Client: The target is a ChrB N-terminal domain-containing protein from Chloroflexota: MDWLLFTYWLPAEPSRKRVFVWRQLKKLGALSMEGAGWLIPNAEPFAMKIKDIYKSVEELEGTANLYSVSDFSEAQEQRAIQRFQHERDREYAEIIKECHKMLRHMERERQHQEFNFEEVQELEGDLEKINRWLAEARERDFWDVATREEVEELIREAETGLAAFTQETFERMQNLEPENGKDTDIDNIERRN

The starting nanobody, numbered sequentially rather than by an antibody scheme, is: QVQLVQSGGGLVQAGGSLRLSCAASVRMSSLRLMGWYRQAPGKQRELVADISRRGYTDYADSGKGRFTISRDNAKNTVYLQMNRLKPEDTAVYYCHALLLESFFESAWGQGTQVTVSS

How does it sit?

Consultant: Every structure and outcome here is a computed prediction, not a measurement. The nanobody lies across two helical stretches of the target. On one, binder Arg32, Arg53 and Arg54 form salt bridges with an acidic patch: Glu150, Glu153 and Glu157. On the other, binder Asp50 and Asp58 pair with target Arg104, and binder Ser106 hydrogen-bonds to target Glu107 and Gln111. Binder Leu33, Tyr56, Phe103 and Phe104 add packing.

Client: Which way does affinity move with arginine in place of binder Leu33 and glycine in place of Arg54?

Consultant: Downward, by prediction, so the starting design remains the incumbent. Leu33 in CDR1 rests against target His100 and Arg104, while Arg54 in CDR2 pairs with target Glu150 and Glu153. The mutant cannot be placed reliably. Repulsion from target Arg104 or the lost salt bridges could be responsible.

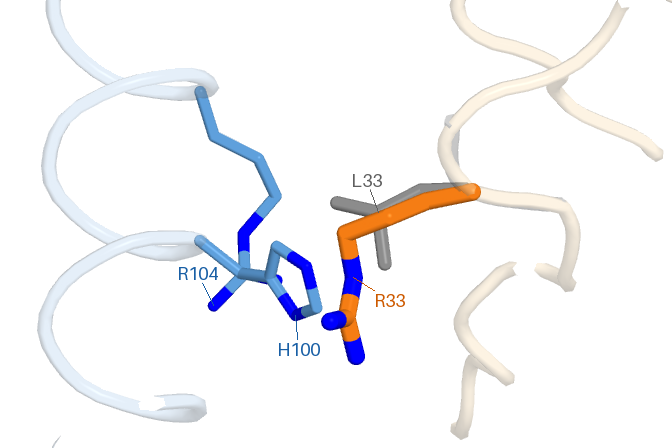
Arginine in place of Leu33, overlaid on the earlier pose near target His100 and Arg104, with the old side chain gray, the new orange and target residues blue. The close-ups each come from a single predicted structure, whose polar contacts are dashed; some don't hold up in repeat predictions, and the text doesn't count them.

Client: Is the binder stronger or weaker with leucine in place of its Phe104?

Consultant: Predicted stronger, and it becomes the incumbent. This CDR3 position keeps target Arg110 but trades target Ala164 and Phe165 for Met106 and Glu107. Leucine may fit better along those side chains' nonpolar stems.

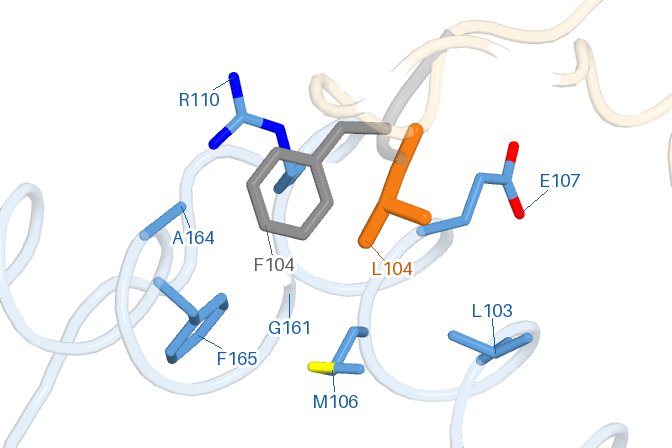
Leucine in place of Phe104, with target Met106, Glu107, Arg110, Ala164 and Phe165.

Client: Would you keep threonine in place of binder Leu33 with tyrosine in place of Asp50?

Consultant: Drop them; predicted binding suffers badly. Leucine's packing and the CDR2 aspartate's salt bridge both engage target Arg104, and no dependable arrangement replaces them. Either loss could matter.

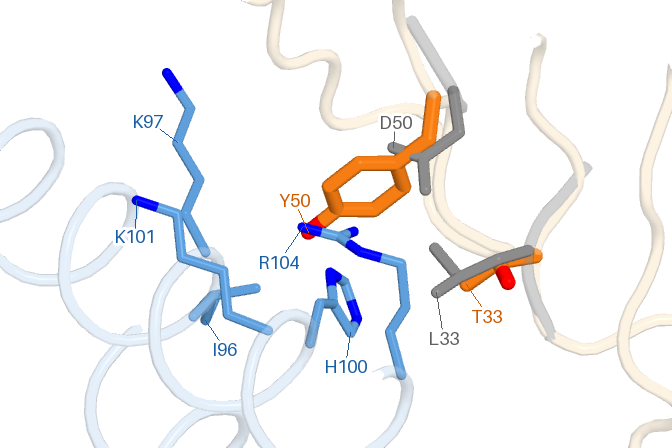
Tyrosine in place of Asp50 and threonine in place of Leu33, overlaid on the earlier pose near target His100 and Arg104.

Client: Where does affinity go with leucine in place of binder Arg32 and aspartate in place of Ser106?

Consultant: Sharply downward in the prediction, with no settled placement. Leucine cannot reproduce the CDR1 arginine's salt bridge to target Glu157, and aspartate in CDR3 may repel target Glu107.

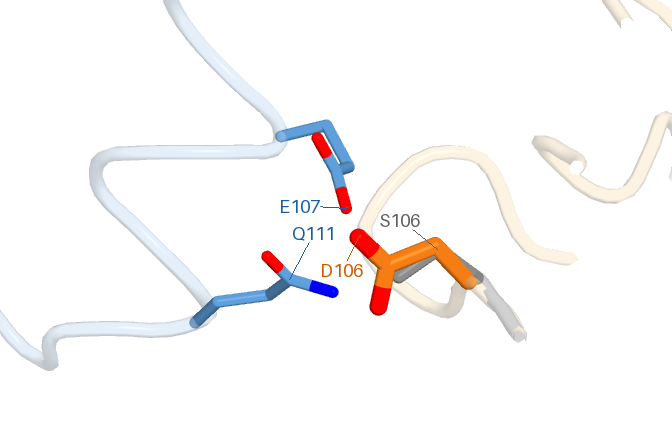
Aspartate in place of Ser106, overlaid on the earlier pose near target Glu107 and Gln111.

Client: Stronger or weaker with just asparagine in place of binder Ser106?

Consultant: Predicted much weaker, and its position is uncertain. Serine hydrogen-bonds to target Glu107 and Gln111. Asparagine is also polar and neutral, so size or geometry probably matters here.

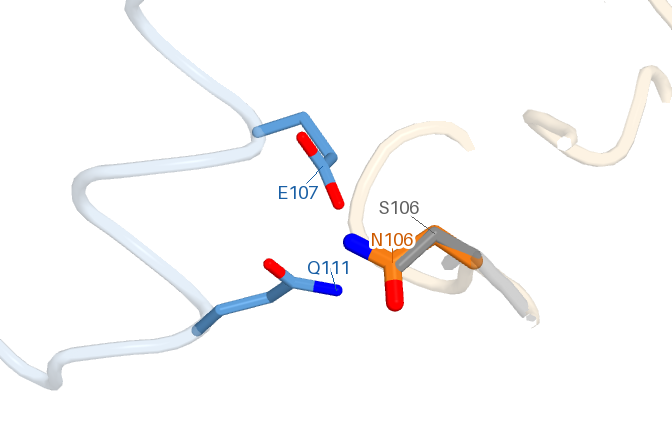
Asparagine in place of Ser106, overlaid on the earlier pose near target Glu107 and Gln111.

Client: Keep or drop arginine in place of binder Asp58?

Consultant: Drop it; modelled binding suffers greatly, and no convincing complex emerges. The CDR2 aspartate pairs with target Arg104, so reversing its charge probably turns attraction into repulsion.

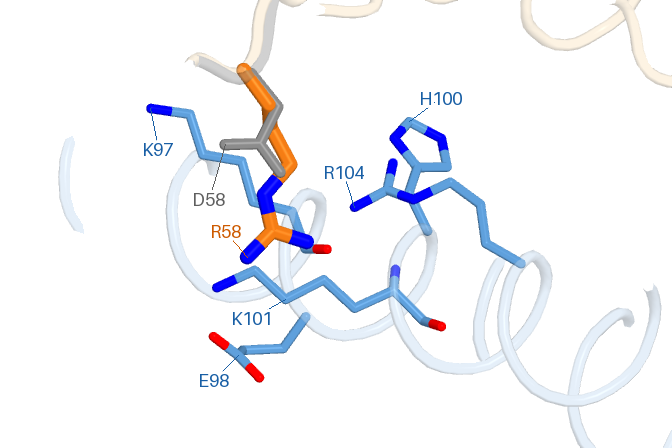
Arginine in place of Asp58, overlaid on the earlier pose near target Lys97, Lys101 and Arg104.

Client: How does affinity move with histidine in place of binder Arg53 and valine in place of Leu100?

Consultant: Upward, as computed, and both carry forward. In the incumbent, Arg53 in CDR2 no longer holds a steady contact, and histidine makes none either. Valine in CDR3 grazes target Glu157, where leucine has no lasting partner, and binder Phe103 gains contact with target Thr160. These small changes do not single out either mutation.

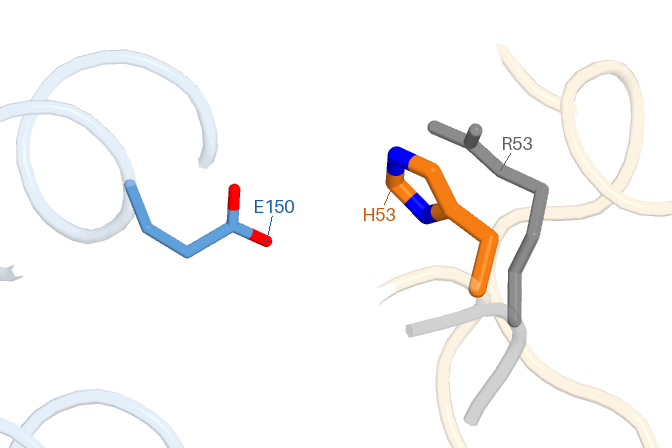
Histidine in place of Arg53, with target Glu150.

Client: Does asparagine in place of binder Tyr56 make a stronger or weaker binder?

Consultant: Far weaker, by prediction. The CDR2 tyrosine leans on target Ile96, whereas the mutant has no trustworthy placement. A small polar amide probably cannot cover that hydrophobic surface.

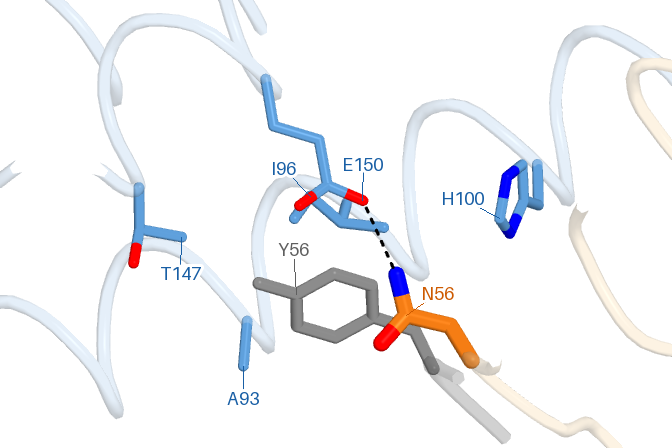
Asparagine in place of Tyr56, with target Ala93, Ile96 and His100.

Client: Would you keep leucine in place of binder Ser52, alanine in place of Leu104 and histidine in place of Ala107?

Consultant: Drop them; expected binding suffers severely, leaving the complex unresolved. Alanine may forfeit Leu104's packing against target Leu103, Met106 and Glu107. Binder Ser52 in CDR2 only brushes target His100, and Ala107 in CDR3 has no stable partner, but added bulk at either could also hurt.

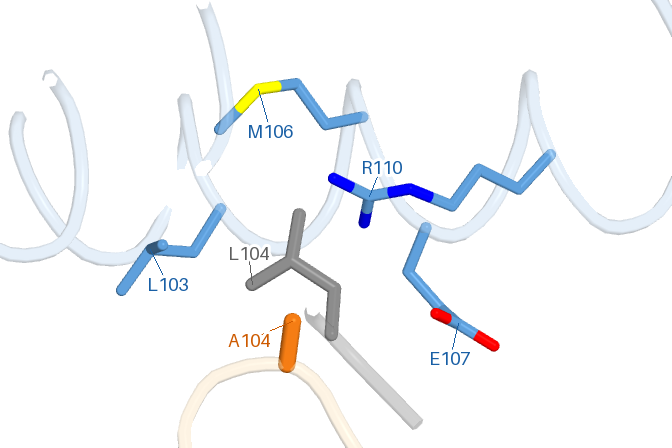
Alanine in place of Leu104, with target Leu103, Met106, Glu107 and Arg110.

Client: Which way does affinity go with asparagine in place of binder Arg32, histidine in place of Arg54 and lysine in place of Tyr56?

Consultant: Steeply downward in the model, with no reliable arrangement. Two arginines serving the target's acidic patch disappear, along with the ring against target Ile96. Their contributions cannot be separated.

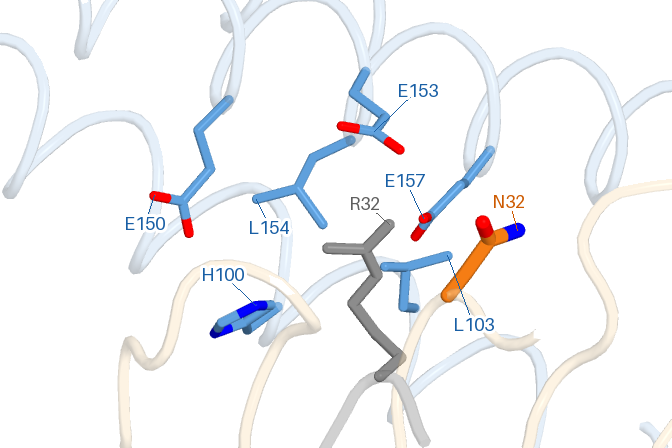
Asparagine in place of Arg32, with target Glu150, Glu153 and Glu157.

Client: Stronger or weaker with glycine in place of binder Phe103?

Consultant: Predicted stronger, making it the incumbent. This CDR3 position loses contact with target Thr160 but keeps its backbone hydrogen bond to target Arg110, which needs no side chain. Binder Val100 now settles against target Glu157, perhaps because glycine frees the loop.

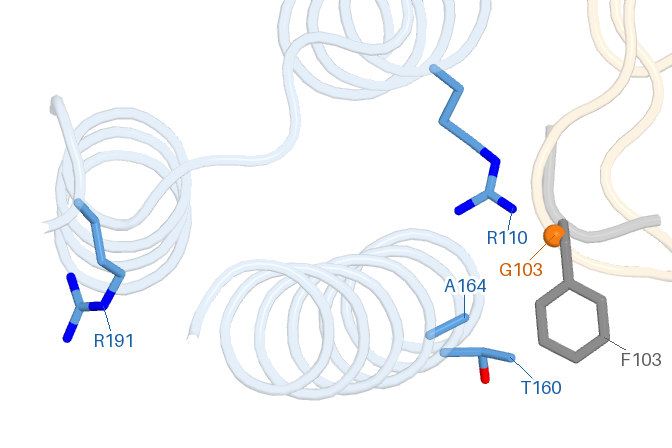
Glycine in place of Phe103, with target Arg110, Thr160 and Ala164.

Client: Keep or drop threonine in place of binder Arg32?

Consultant: Either way; predicted binding hardly shifts, and the incumbent stays. Salt bridges to target Glu150, Glu153 and Glu157 give way to a hydrogen bond with Glu157, and binder Tyr56 leaves target Ala93. Possibly in compensation, binder Asp50 hydrogen-bonds to target His100 and binder Leu33 reaches target Leu103.

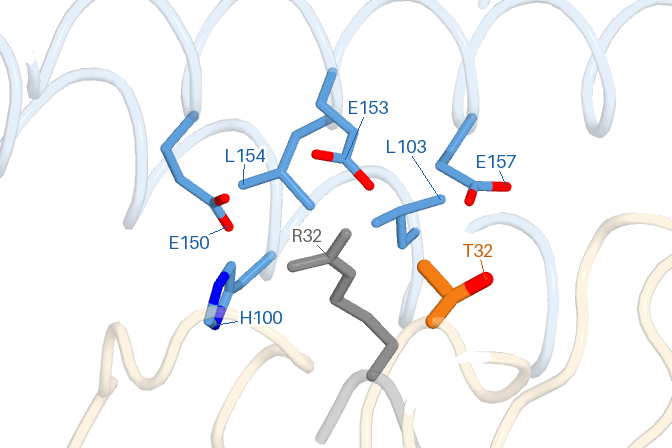
Threonine in place of Arg32, with target Leu103, Glu150, Glu153 and Glu157.

Client: Where does affinity head with tyrosine in place of binder Arg32, tyrosine in place of His96 and asparagine in place of Val100?

Consultant: Far downward, as modelled. The incumbent uses these positions, respectively, for salt bridges to the acidic patch, a CDR3 hydrogen bond to target Glu107 and contact with target Glu157. The mutant finds no clear seat; the new rings may crowd the interface.

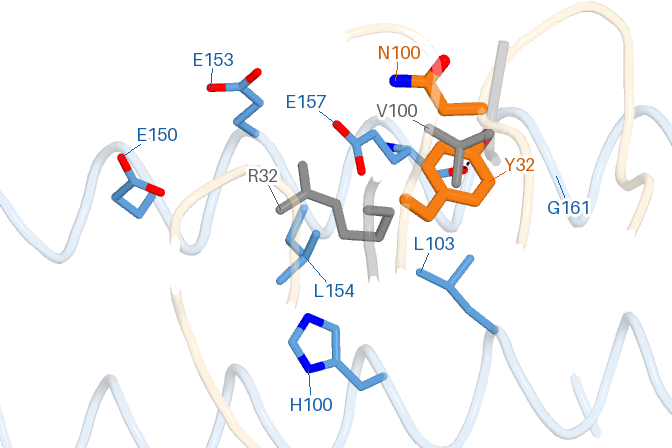
Tyrosine in place of Arg32 and asparagine in place of Val100, with target Leu103, Glu153 and Glu157.

Client: Stronger or weaker with threonine in place of binder Arg32, arginine in place of His53 and histidine in place of Asp58?

Consultant: Predicted stronger, so all three carry forward. Thr32 hydrogen-bonds to target Glu157. Where His53 merely skims target Glu150, Arg53 forms salt bridges to Glu150 and Glu157, apparently taking over Arg32's role. His58 rests against target Arg104 without aspartate's salt bridge. Elsewhere, binder Tyr56 gains target His100, while binder Ser106 loses its bond to target Gln111. Threonine alone is about neutral, suggesting that the gain needs at least one of the other mutations.

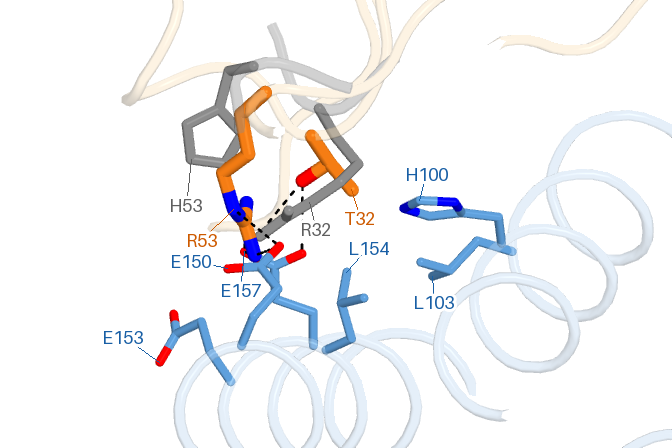
Threonine in place of Arg32 and arginine in place of His53, with target Glu150, Glu153 and Glu157.

Client: Would you keep phenylalanine in place of binder Tyr56?

Consultant: Drop it; computed binding suffers. The ring retains target Ile96 but loses Ala93 and His100, and binder Arg53 loses its salt bridge to target Glu150. Tyrosine's hydroxyl may help position the ring and its loop.

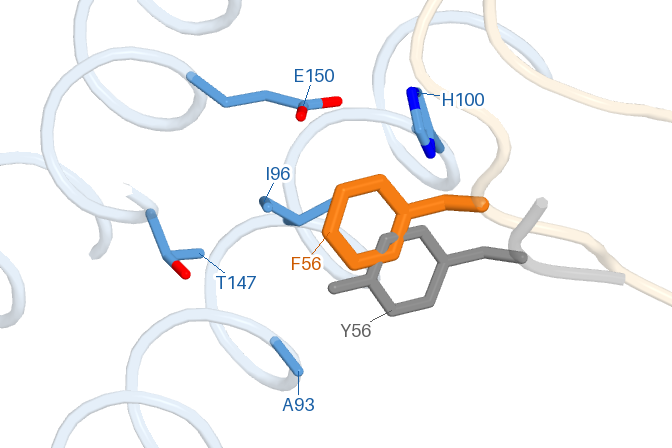
Phenylalanine in place of Tyr56, with target Ala93, Ile96 and His100.

Client: Which direction does affinity take with arginine in place of binder Leu104?

Consultant: Downward, by prediction, so leucine stays. It nestles against target Met106 and Arg110, with a backbone hydrogen bond to the latter. Arginine makes no lasting contact, plausibly because target Arg110 repels it.

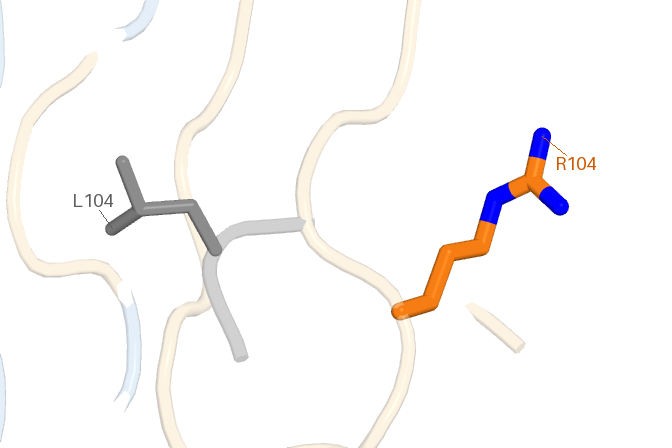
Arginine in place of Leu104, with the old binder overlaid on the new pose and no target residue close enough to draw.

Client: Stronger or weaker with asparagine in place of binder Ser52?

Consultant: Neither; it is predicted about on par, and the incumbent stays. Serine's faint contact with target His100 becomes hydrogen bonds to His100 and Glu150. However, binder Tyr56 loses target His100 and binder Trp108 loses target Gln111, which may cancel the gain.

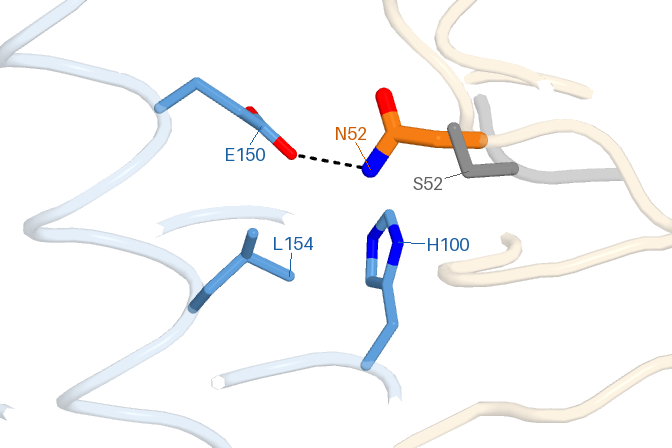
Asparagine in place of Ser52, with target His100, Glu150 and Leu154.

Client: Keep or drop glutamate in place of binder Leu33?

Consultant: Drop it; predicted binding suffers heavily. Glutamate retains contact with target His100 and adds a hydrogen bond there. Yet despite other new polar contacts, binder Arg53, Tyr56 and Leu98 lose their links to target Glu150, His100 and Glu107, respectively. Burying a charge here may cost more than the new bonds repay.

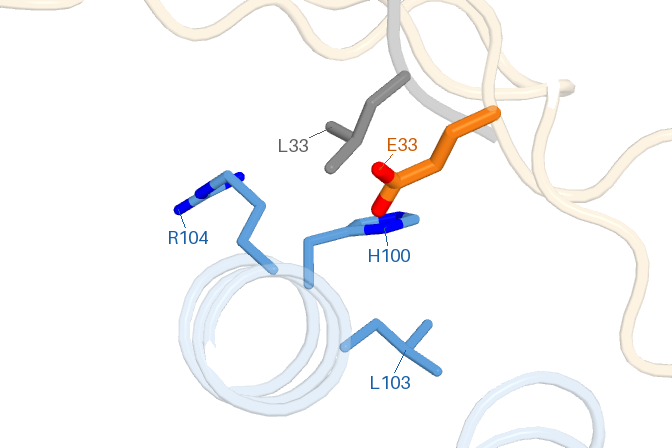
Glutamate in place of Leu33, with target His100, Leu103 and Arg104.

Client: Which design is best overall?

Consultant: The incumbent carrying Thr32, His58, Val100, Gly103 and Leu104, with Arg53 restored. Its interface is modelled with confidence, and it is predicted to bind far better than the start: QVQLVQSGGGLVQAGGSLRLSCAASVRMSSLTLMGWYRQAPGKQRELVADISRRGYTHYADSGKGRFTISRDNAKNTVYLQMNRLKPEDTAVYYCHALLVESGLESAWGQGTQVTVSS

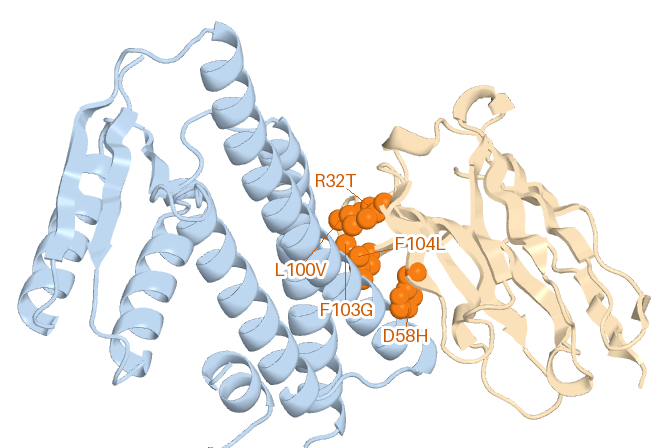
The whole final complex, with the target pale blue, the binder pale orange and side chains that differ from the start as orange spheres.

Client: What does this target want from a binder?

Consultant: The predictions favor positive charge facing its acidic patch, here binder Arg53 and Arg54, with Thr32 hydrogen-bonding alongside. On the other helix, they favor nonpolar binder Leu33 against target His100, and Tyr56, hydroxyl included, over target Ala93, Ile96 and His100. Target Arg104 takes binder Asp50 as its salt-bridge partner and accepts aspartate or histidine at binder position 58. The case for Asp50 and Arg54 is less direct, since neither is mutated alone.

In CDR3, the predictions favor Leu104 against target Met106 and Arg110, glycine just before it, and a small Ser106 bonded to target Glu107, which binder His96 and Leu98 also contact. They disfavor charge at binder position 33, arginine at 58 or 104 near the target's own arginines, and larger side chains at 106. Extra hydrogen bonds bring no predicted benefit here when neighboring packing is lost.